# Designing a nanobody against a MerR-type domain

The target is an HTH merR-type domain-containing protein from Bacillota.

Target sequence: MTISEVSTKFDLSQDTLRYYERIGLIPPVNRNKNGIREYTEEDCKWVDFIKCMRQSAGLPVEVLIEYVGLFQQGGPED

Starting nanobody, numbered sequentially along the chain: QVQLVESGGGLVQAGGSLRLSCAVSGRTSSISFVGWFRQAPGKEREFVAGIAWLIGFPYVADSAKGRFTISRDNAKNSVYLQMDSLKPEDTALYYCAARRPGSDYSFLSPYAYNYWGQGTQVTVSS

Folding the sequences together gives this model.
Amino acid sequence: MTISEVSTKFDLSQDTLRYYERIGLIPPVNRNKNGIREYTEEDCKWVDFIKCMRQSAGLPVEVLIEYVGLFQQGGPED
Amino acid sequence: QVQLVESGGGLVQAGGSLRLSCAVSGRTSSISFVGWFRQAPGKEREFVAGIAWLIGFPYVADSAKGRFTISRDNAKNSVYLQMDSLKPEDTALYYCAARRPGSDYSFLSPYAYNYWGQGTQVTVSS
Repeated sequence: MTISEVSTKFDLSQDTLRYYERIGLIPPVNRNKNGIREYTEEDCKWVDFIKCMRQSAGLPVEVLIEYVGLFQQGGPED
Repeated sequence: QVQLVESGGGLVQAGGSLRLSCAVSGRTSSISFVGWFRQAPGKEREFVAGIAWLIGFPYVADSAKGRFTISRDNAKNSVYLQMDSLKPEDTALYYCAARRPGSDYSFLSPYAYNYWGQGTQVTVSS
């Protein structure tokens, strides 16, 4: 999916999606051969998770960045 | 298709504990979140606790915080709700549910969930 399609699907601005990637809230999104962001199904699960925690659970960005960083480094055991 | 089967409900005295299990099967790669909801007679289904399927991040509703713990066993594709210090007010039919990514509804809303189990009864006597 393109960033525009993800933006529509999740009701998040393209600037918000770029910001989330830039600060490490979501993992880096691969670019296709033309240099355009190509969101996978797994990327969409990350976007859904961050949206849910930010908007519905009200968790601060700083808390979520720390958790995502720990998960990417091997994560805590269950 | 995703199937959910709850177990572990029963009758317990106030202050007691129960552990609910939700076995998740089918196309489990298609879901983003698994949640526990409960419904007391005459009431709407309410969110109790949930877990992000991809990364195992737990979230517990304020009414259950400190008493209930949610966890996942990835090897068994199962989600567990450990319920401690149970109160008569916890008496309800408990449902396991799974959501796909991109719902317009909050993950706290039952409307955000695509797949539902049959429910398991929890009864807490005073």

All structures and binding outcomes here come from computation, and none has been measured.

1. Phe33Val, Leu54Ile and Phe107Asn on the binder: predicted binding falls below that of the starting design, which remains the reference. Originally, Phe33 rests on the target's Met53, Leu54 on its Glu42 and Trp46, and Phe107 on its Cys52, Met53, Ser56 and Ala57. The variant has no reliable pose. Removing both rings around Met53 plausibly costs hydrophobic contact, but no single replacement can be blamed.

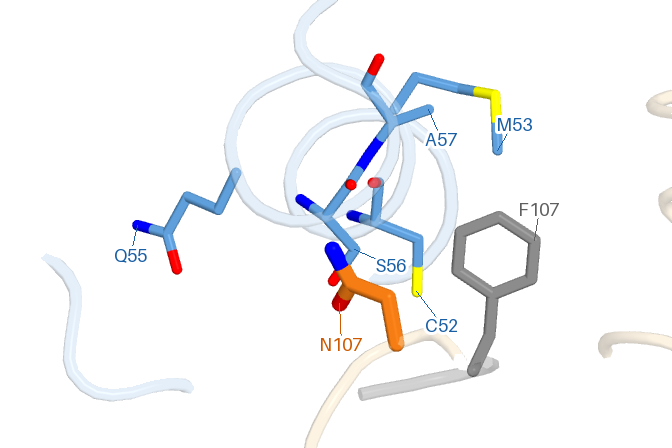
Phe107Asn laid onto the earlier design's pose near the target's Cys52, Met53, Ser56 and Ala57, with the old side chain gray, the new one orange and target residues blue. Throughout, dashed lines are the polar contacts of just the one model drawn; a bond that most other predictions lack is treated as absent in the text.

2. Gly56Lys probably makes a worse binder, the prediction says, and is dropped. This CDR2 glycine only grazes the target's Tyr67, and with lysine the model cannot place the nanobody with confidence. The contacts offer little explanation, though the loop may need glycine's small size or backbone freedom.

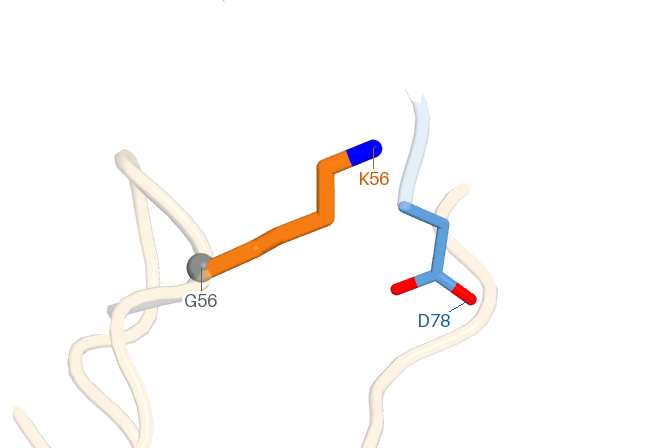
Gly56Lys laid onto the earlier design's pose, with the target's Asp78.

3. The Ser32His variant shows a predicted loss of affinity and is set aside. Ser32, in CDR1, hydrogen-bonds to the target's Asp48, while the histidine version yields no dependable pose. An imidazole ring may be too bulky to stand in for a small hydroxyl here.

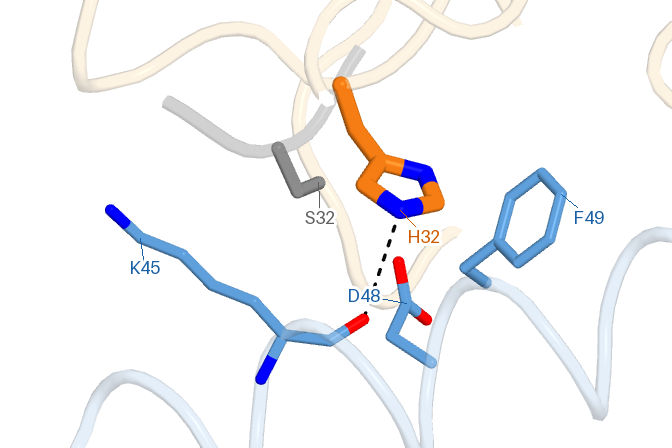
Ser32His beside the target's Lys45, Asp48 and Phe49.

4. The mutant with Phe33Trp and Ile55Pro is expected to bind more tightly than the reference, and takes its place. Where Phe33 meets only the target's Met53, the larger Trp33 also reaches Phe49 and Cys52. Pro55, in CDR2, keeps isoleucine's contacts with the target's Trp46, Phe49, Tyr67 and Phe71. Nearby, the binder's Ser32 settles against Asp48 and its Leu54 against Lys45, while its Phe57 slips off the target's Leu59. Wider hydrophobic coverage and a stiffer loop could both help, but their effects are not separated.

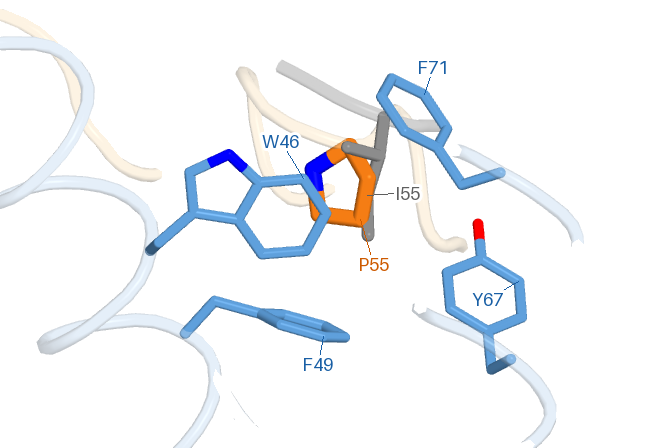
Ile55Pro among the target's Trp46, Phe49, Tyr67 and Phe71.

5. Pro55Leu, Tyr59His and Pro101Glu on the binder: predicted binding is about level, so the reference stands. Leu55 stays among the target's aromatic rings, now meeting Tyr67 through a backbone hydrogen bond. His59 hardly reaches the target's Ala57, on which tyrosine rests. Glu101, in CDR3, keeps proline's contacts with the target's Phe10 and Asp48 and adds salt bridges to Lys9 and Lys45. Meanwhile the binder's Ser32, Trp33 and Leu54 each lose some packing. Gains and losses may cancel, and exposed salt bridges often add little because water competes for the charges.

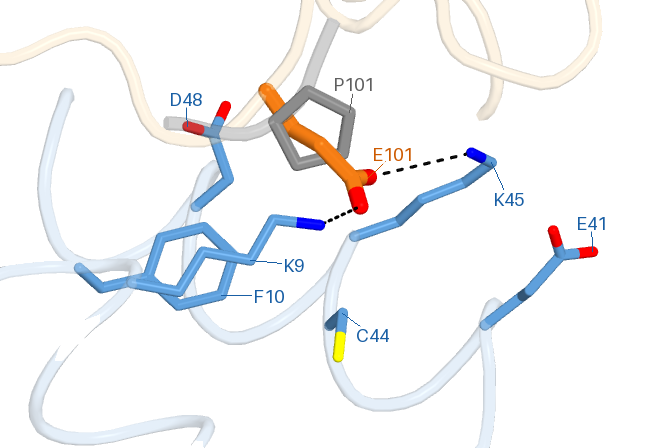
Pro101Glu with the target's Lys9, Phe10, Lys45 and Asp48.

6. Leu54Ile, Pro101Met and Tyr105Glu together probably make a better binder, according to the model, and all are carried forward. Met101 retains the target's Phe10 and Asp48 and extends to Glu41, Cys44 and Lys45. Ile54 holds the target's Glu42, Lys45 and Trp46 but gives up leucine's contact with Phe71. Neither residue at binder position 105 makes a steady contact in these models, and Ser32 loses its packing on the target's Asp48. A flexible methionine filling more of the surface is an appealing explanation, though it is not tested alone.

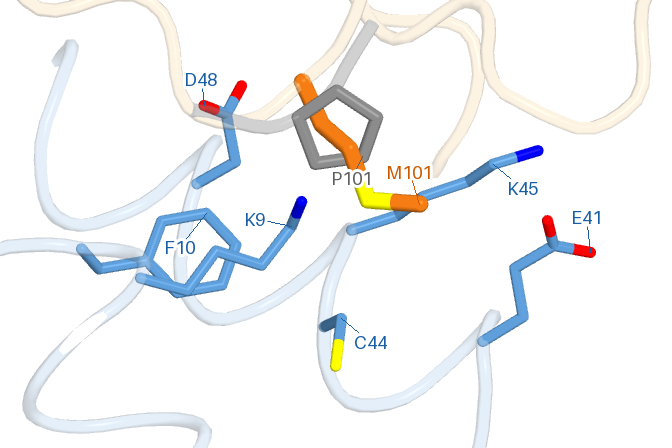
Pro101Met with the target's Phe10, Glu41, Cys44, Lys45 and Asp48.

7. The variant with Ile54Leu and Tyr59Gly brings a large predicted loss of affinity and is discarded. In the reference, Ile54 lies against the target's Glu42, Lys45 and Trp46, and Tyr59 against its Ala57. Afterward there is no trustworthy pose. Since earlier designs accommodate Leu54, suspicion falls on Tyr59Gly, which removes a whole ring and may loosen the backbone. The pair cannot prove that, however.

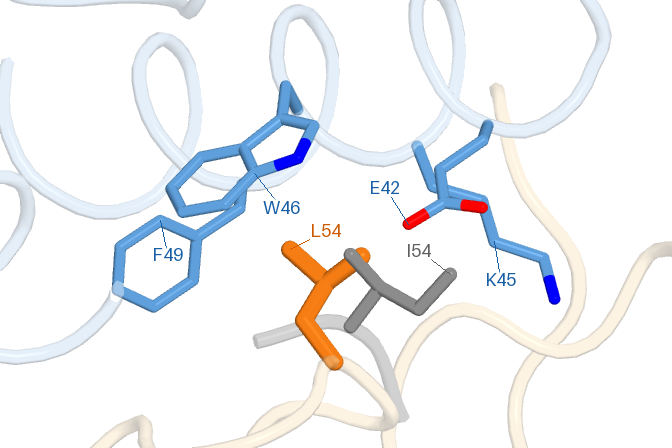
Ile54Leu beside the target's Glu42, Lys45, Trp46 and Phe49.

8. The Phe57Met mutant is predicted to bind about as well as the reference, which keeps its phenylalanine. In the reference model, this CDR2 ring touches the target's Phe49, Met53, Leu59 and Tyr67. Methionine retains only Phe49 and Tyr67. That suggests a pliable hydrophobic chain can do the job, and that the other contacts contribute little.

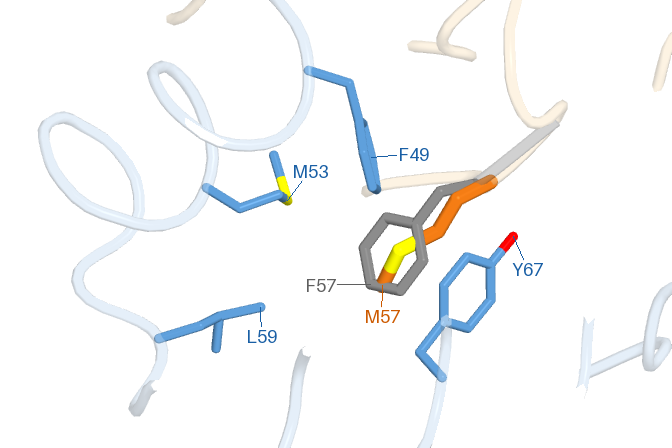
Phe57Met among the target's Phe49, Met53, Leu59 and Tyr67.

9. Ile54Tyr on the binder: predicted binding rises, and this becomes the reference. Tyrosine keeps isoleucine's contacts with the target's Glu42, Lys45 and Trp46, reaches Phe71, and adds a hydrogen bond to Glu42. With only one replacement, the credit is clear. The likely reason is that this spot mixes aromatic and charged residues, suiting a ring with a polar tip.

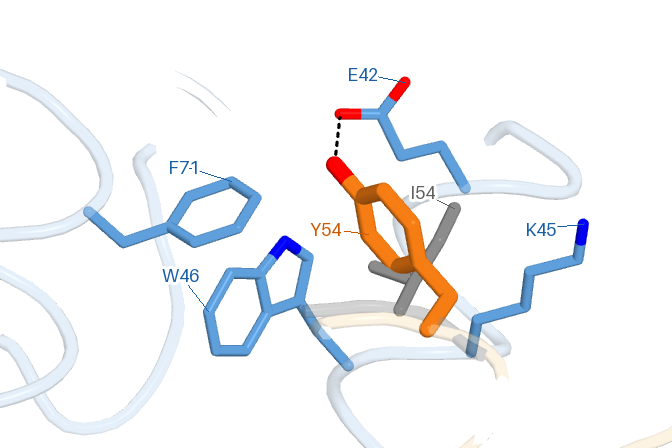
Ile54Tyr with the target's Glu42, Lys45, Trp46 and Phe71.

10. Phe57Trp is modelled as a probable step down in binding and is not kept. Tryptophan touches the same target residues as phenylalanine, namely Phe49, Met53, Leu59 and Tyr67, so the contacts do not explain the result. Given that methionine is tolerated, the bulkier, rigid indole may simply fit less comfortably.

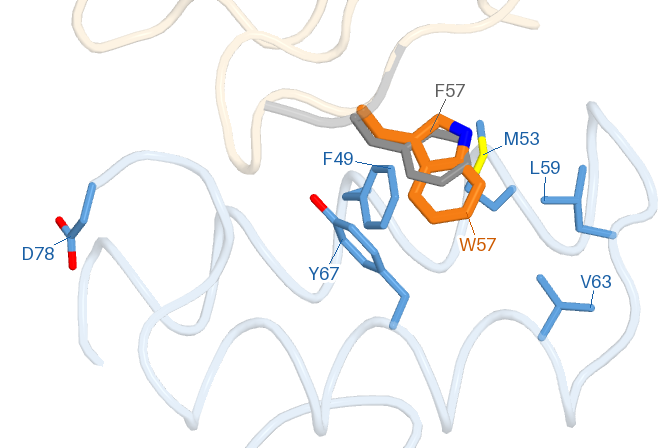
Phe57Trp among the target's Phe49, Met53, Leu59 and Tyr67.

11. The Phe107Tyr variant suffers a large predicted loss of affinity, leaving the reference unchanged. This CDR3 ring still meets the target's Cys52, Met53 and Ser56, but no longer Ala57. The binder's Tyr59 also leaves Ala57, and its Trp33 leaves Cys52. A new hydrogen bond from Tyr54 to the target's Trp46 and a salt bridge from Asp104 to its Lys51 do not compensate. The added hydroxyl seems to disturb a snug, mostly nonpolar site.

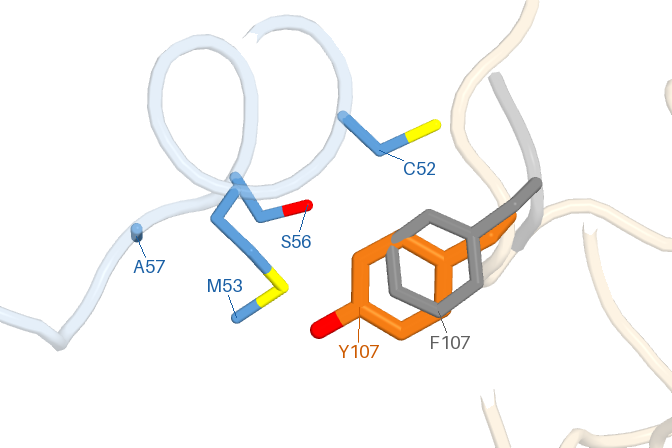
Phe107Tyr against the target's Cys52, Met53, Ser56 and Ala57.

12. The mutant with Gly56Ile, Arg99Lys and Phe107Trp should bind less tightly than the reference, by the model's estimate, and is dropped. Ile56 makes a backbone hydrogen bond to the target's Tyr67, which glycine only brushes. Lys99, in CDR3, preserves arginine's salt bridge to the target's Asp48. Trp107 hydrogen-bonds to the target's Ser56 and the backbone of Cys52, but loses phenylalanine's packing on Met53 and Ala57. Trading nonpolar contact for hydrogen bonds may be a poor bargain, although the other replacements could share the blame.

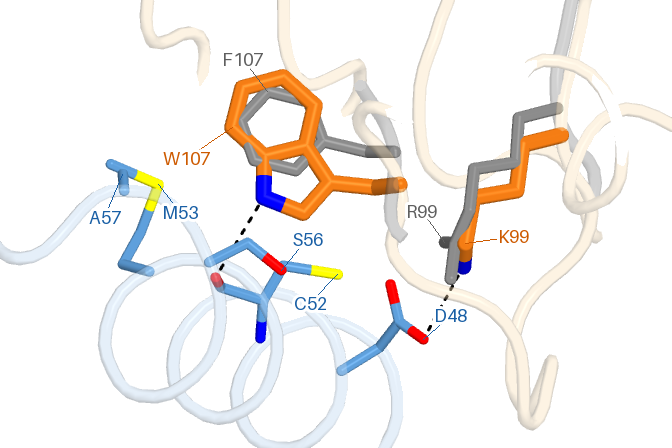
Phe107Trp and Arg99Lys with the target's Asp48, Cys52, Met53, Ser56 and Ala57.

13. Ala52Ile, Phe57Tyr and Gly102Asp on the binder: predicted binding drops sharply, and none is retained. In the reference, Ala52 sits against the target's Phe49, Phe57 occupies the adjoining hydrophobic patch, and the backbone of Gly102 hydrogen-bonds to the target's Asp48. No convincing pose survives the change. Isoleucine could crowd Phe49, tyrosine could bury a hydroxyl, and aspartate could repel Asp48, but this variant cannot distinguish among them.

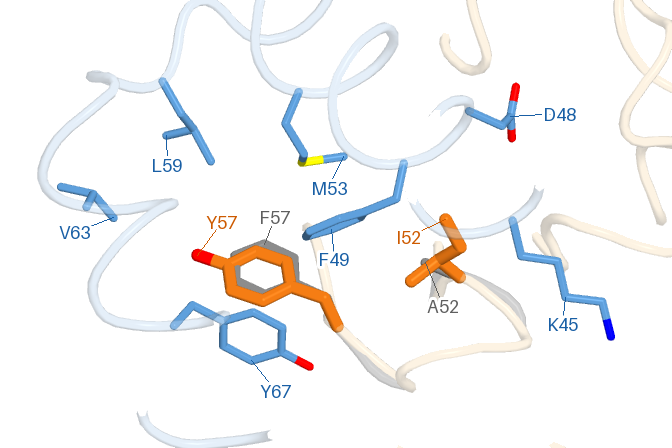
Phe57Tyr and Ala52Ile near the target's Phe49, Met53, Leu59 and Tyr67.

14. Ser106Arg is probably a better binder, as computed, and becomes the reference. Curiously, this CDR3 position gives up serine's hydrogen bond to the target's Ser56, which arginine scarcely touches. The binder's Trp33 also loses the target's Cys52. The gains appear at the binder's Ser103, which forms a backbone-to-backbone hydrogen bond with the target's Lys9, nestles against Phe10 and makes a backbone hydrogen bond to Lys51. The benefit therefore looks indirect, perhaps arising from a resettled loop.

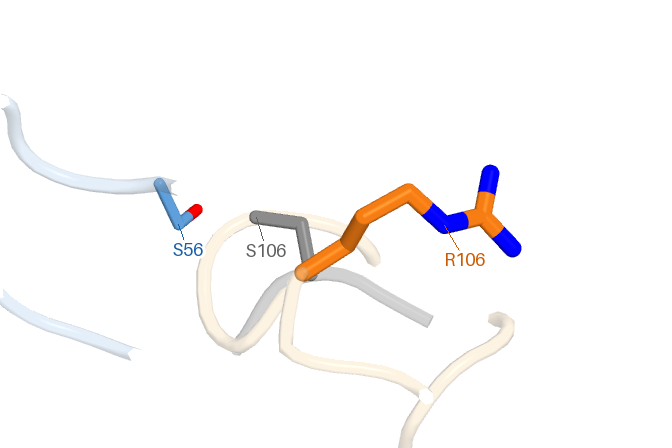
Ser106Arg beside the target's Ser56.

15. The Phe107Ile variant gives a large predicted loss of affinity and is rejected. Isoleucine keeps the target's Cys52 and Ser56, adding a backbone hydrogen bond to the latter, but misses Met53 and Ala57. The binder's Ser103 also loses its hold on the target's Lys9, Phe10 and Lys51. New links from Asp104 to Lys51 and from Arg106 to Ser56 fail to make up for this. Hydrophobicity alone seems insufficient, since Ile, like Tyr and Trp, does not reproduce phenylalanine's fit against the target's Ala57.

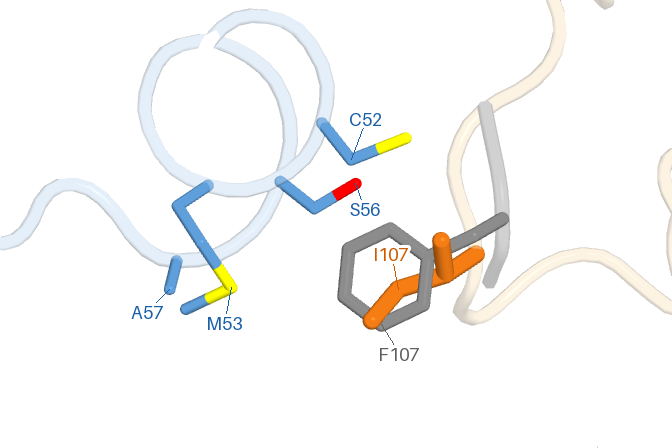
Phe107Ile against the target's Cys52, Met53, Ser56 and Ala57.

16. The Tyr54Ile mutant is expected to bind less tightly than the reference, so tyrosine stays. Isoleucine still lies against the target's Glu42, Lys45 and Trp46, but the hydrogen bond to Glu42 and the contact with Phe71 disappear. The binder's Trp33 regains the target's Cys52 without rescuing the result. This reverses variant 9 in a newer background and supports the same reading.

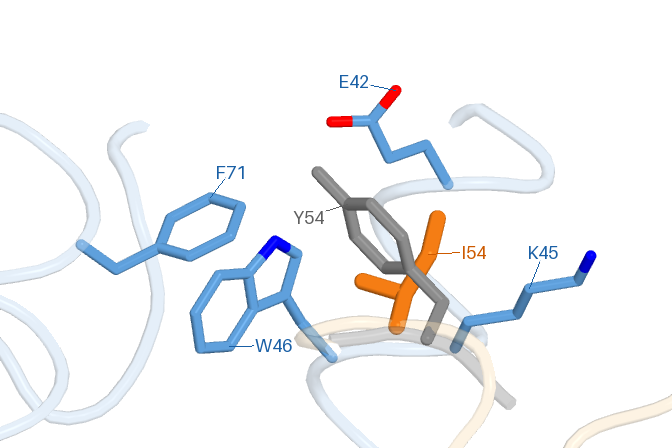
Tyr54Ile with the target's Glu42, Lys45, Trp46 and Phe71.

The best design overall is variant 14, which is predicted to bind far better than the start and has a confidently modelled interface. It differs from the start by Phe33Trp, Leu54Tyr, Ile55Pro, Pro101Met, Tyr105Glu and Ser106Arg. In its model, Glu105 does engage the target, forming a salt bridge to Lys51 and a backbone hydrogen bond to Ser56 while resting on Cys52 and Gln55.

Final sequence: QVQLVESGGGLVQAGGSLRLSCAVSGRTSSISWVGWFRQAPGKEREFVAGIAWYPGFPYVADSAKGRFTISRDNAKNSVYLQMDSLKPEDTALYYCAARRMGSDERFLSPYAYNYWGQGTQVTVSS

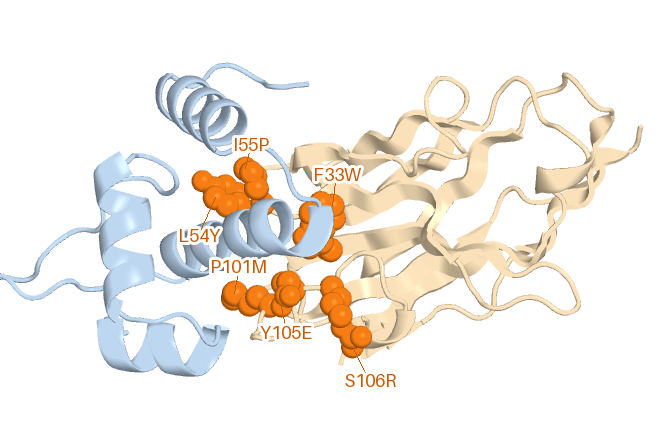
The final complex, with the target pale blue, the binder pale orange and side chains that differ from the start shown as orange spheres.

For this target, the predictions favor closely fitted hydrophobic cover over its Trp46, Phe49, Met53, Ala57, Tyr67 and Phe71. On the binder, the clearest preferences are Phe107 against the target's Met53 and Ala57, and Tyr54, which pairs aromatic packing with a hydrogen bond to the target's Glu42. Position 57 accepts Phe or Met. Trp33, Pro55 and Met101 supply further nonpolar contact, though each arrives alongside other replacements.

Around that core, the favored design meets the target's Asp48 with a small Ser32, a positive Arg99 and the backbone of Gly102. Arg106 appears to help by letting Ser103 engage the target. The predictions argue against Tyr or Ile at binder position 107, Trp at 57, His at 32 and Lys at 56, and more tentatively against stripping the ring from Tyr59. They give little reason to chase extra salt bridges or hydrogen bonds at the expense of packing.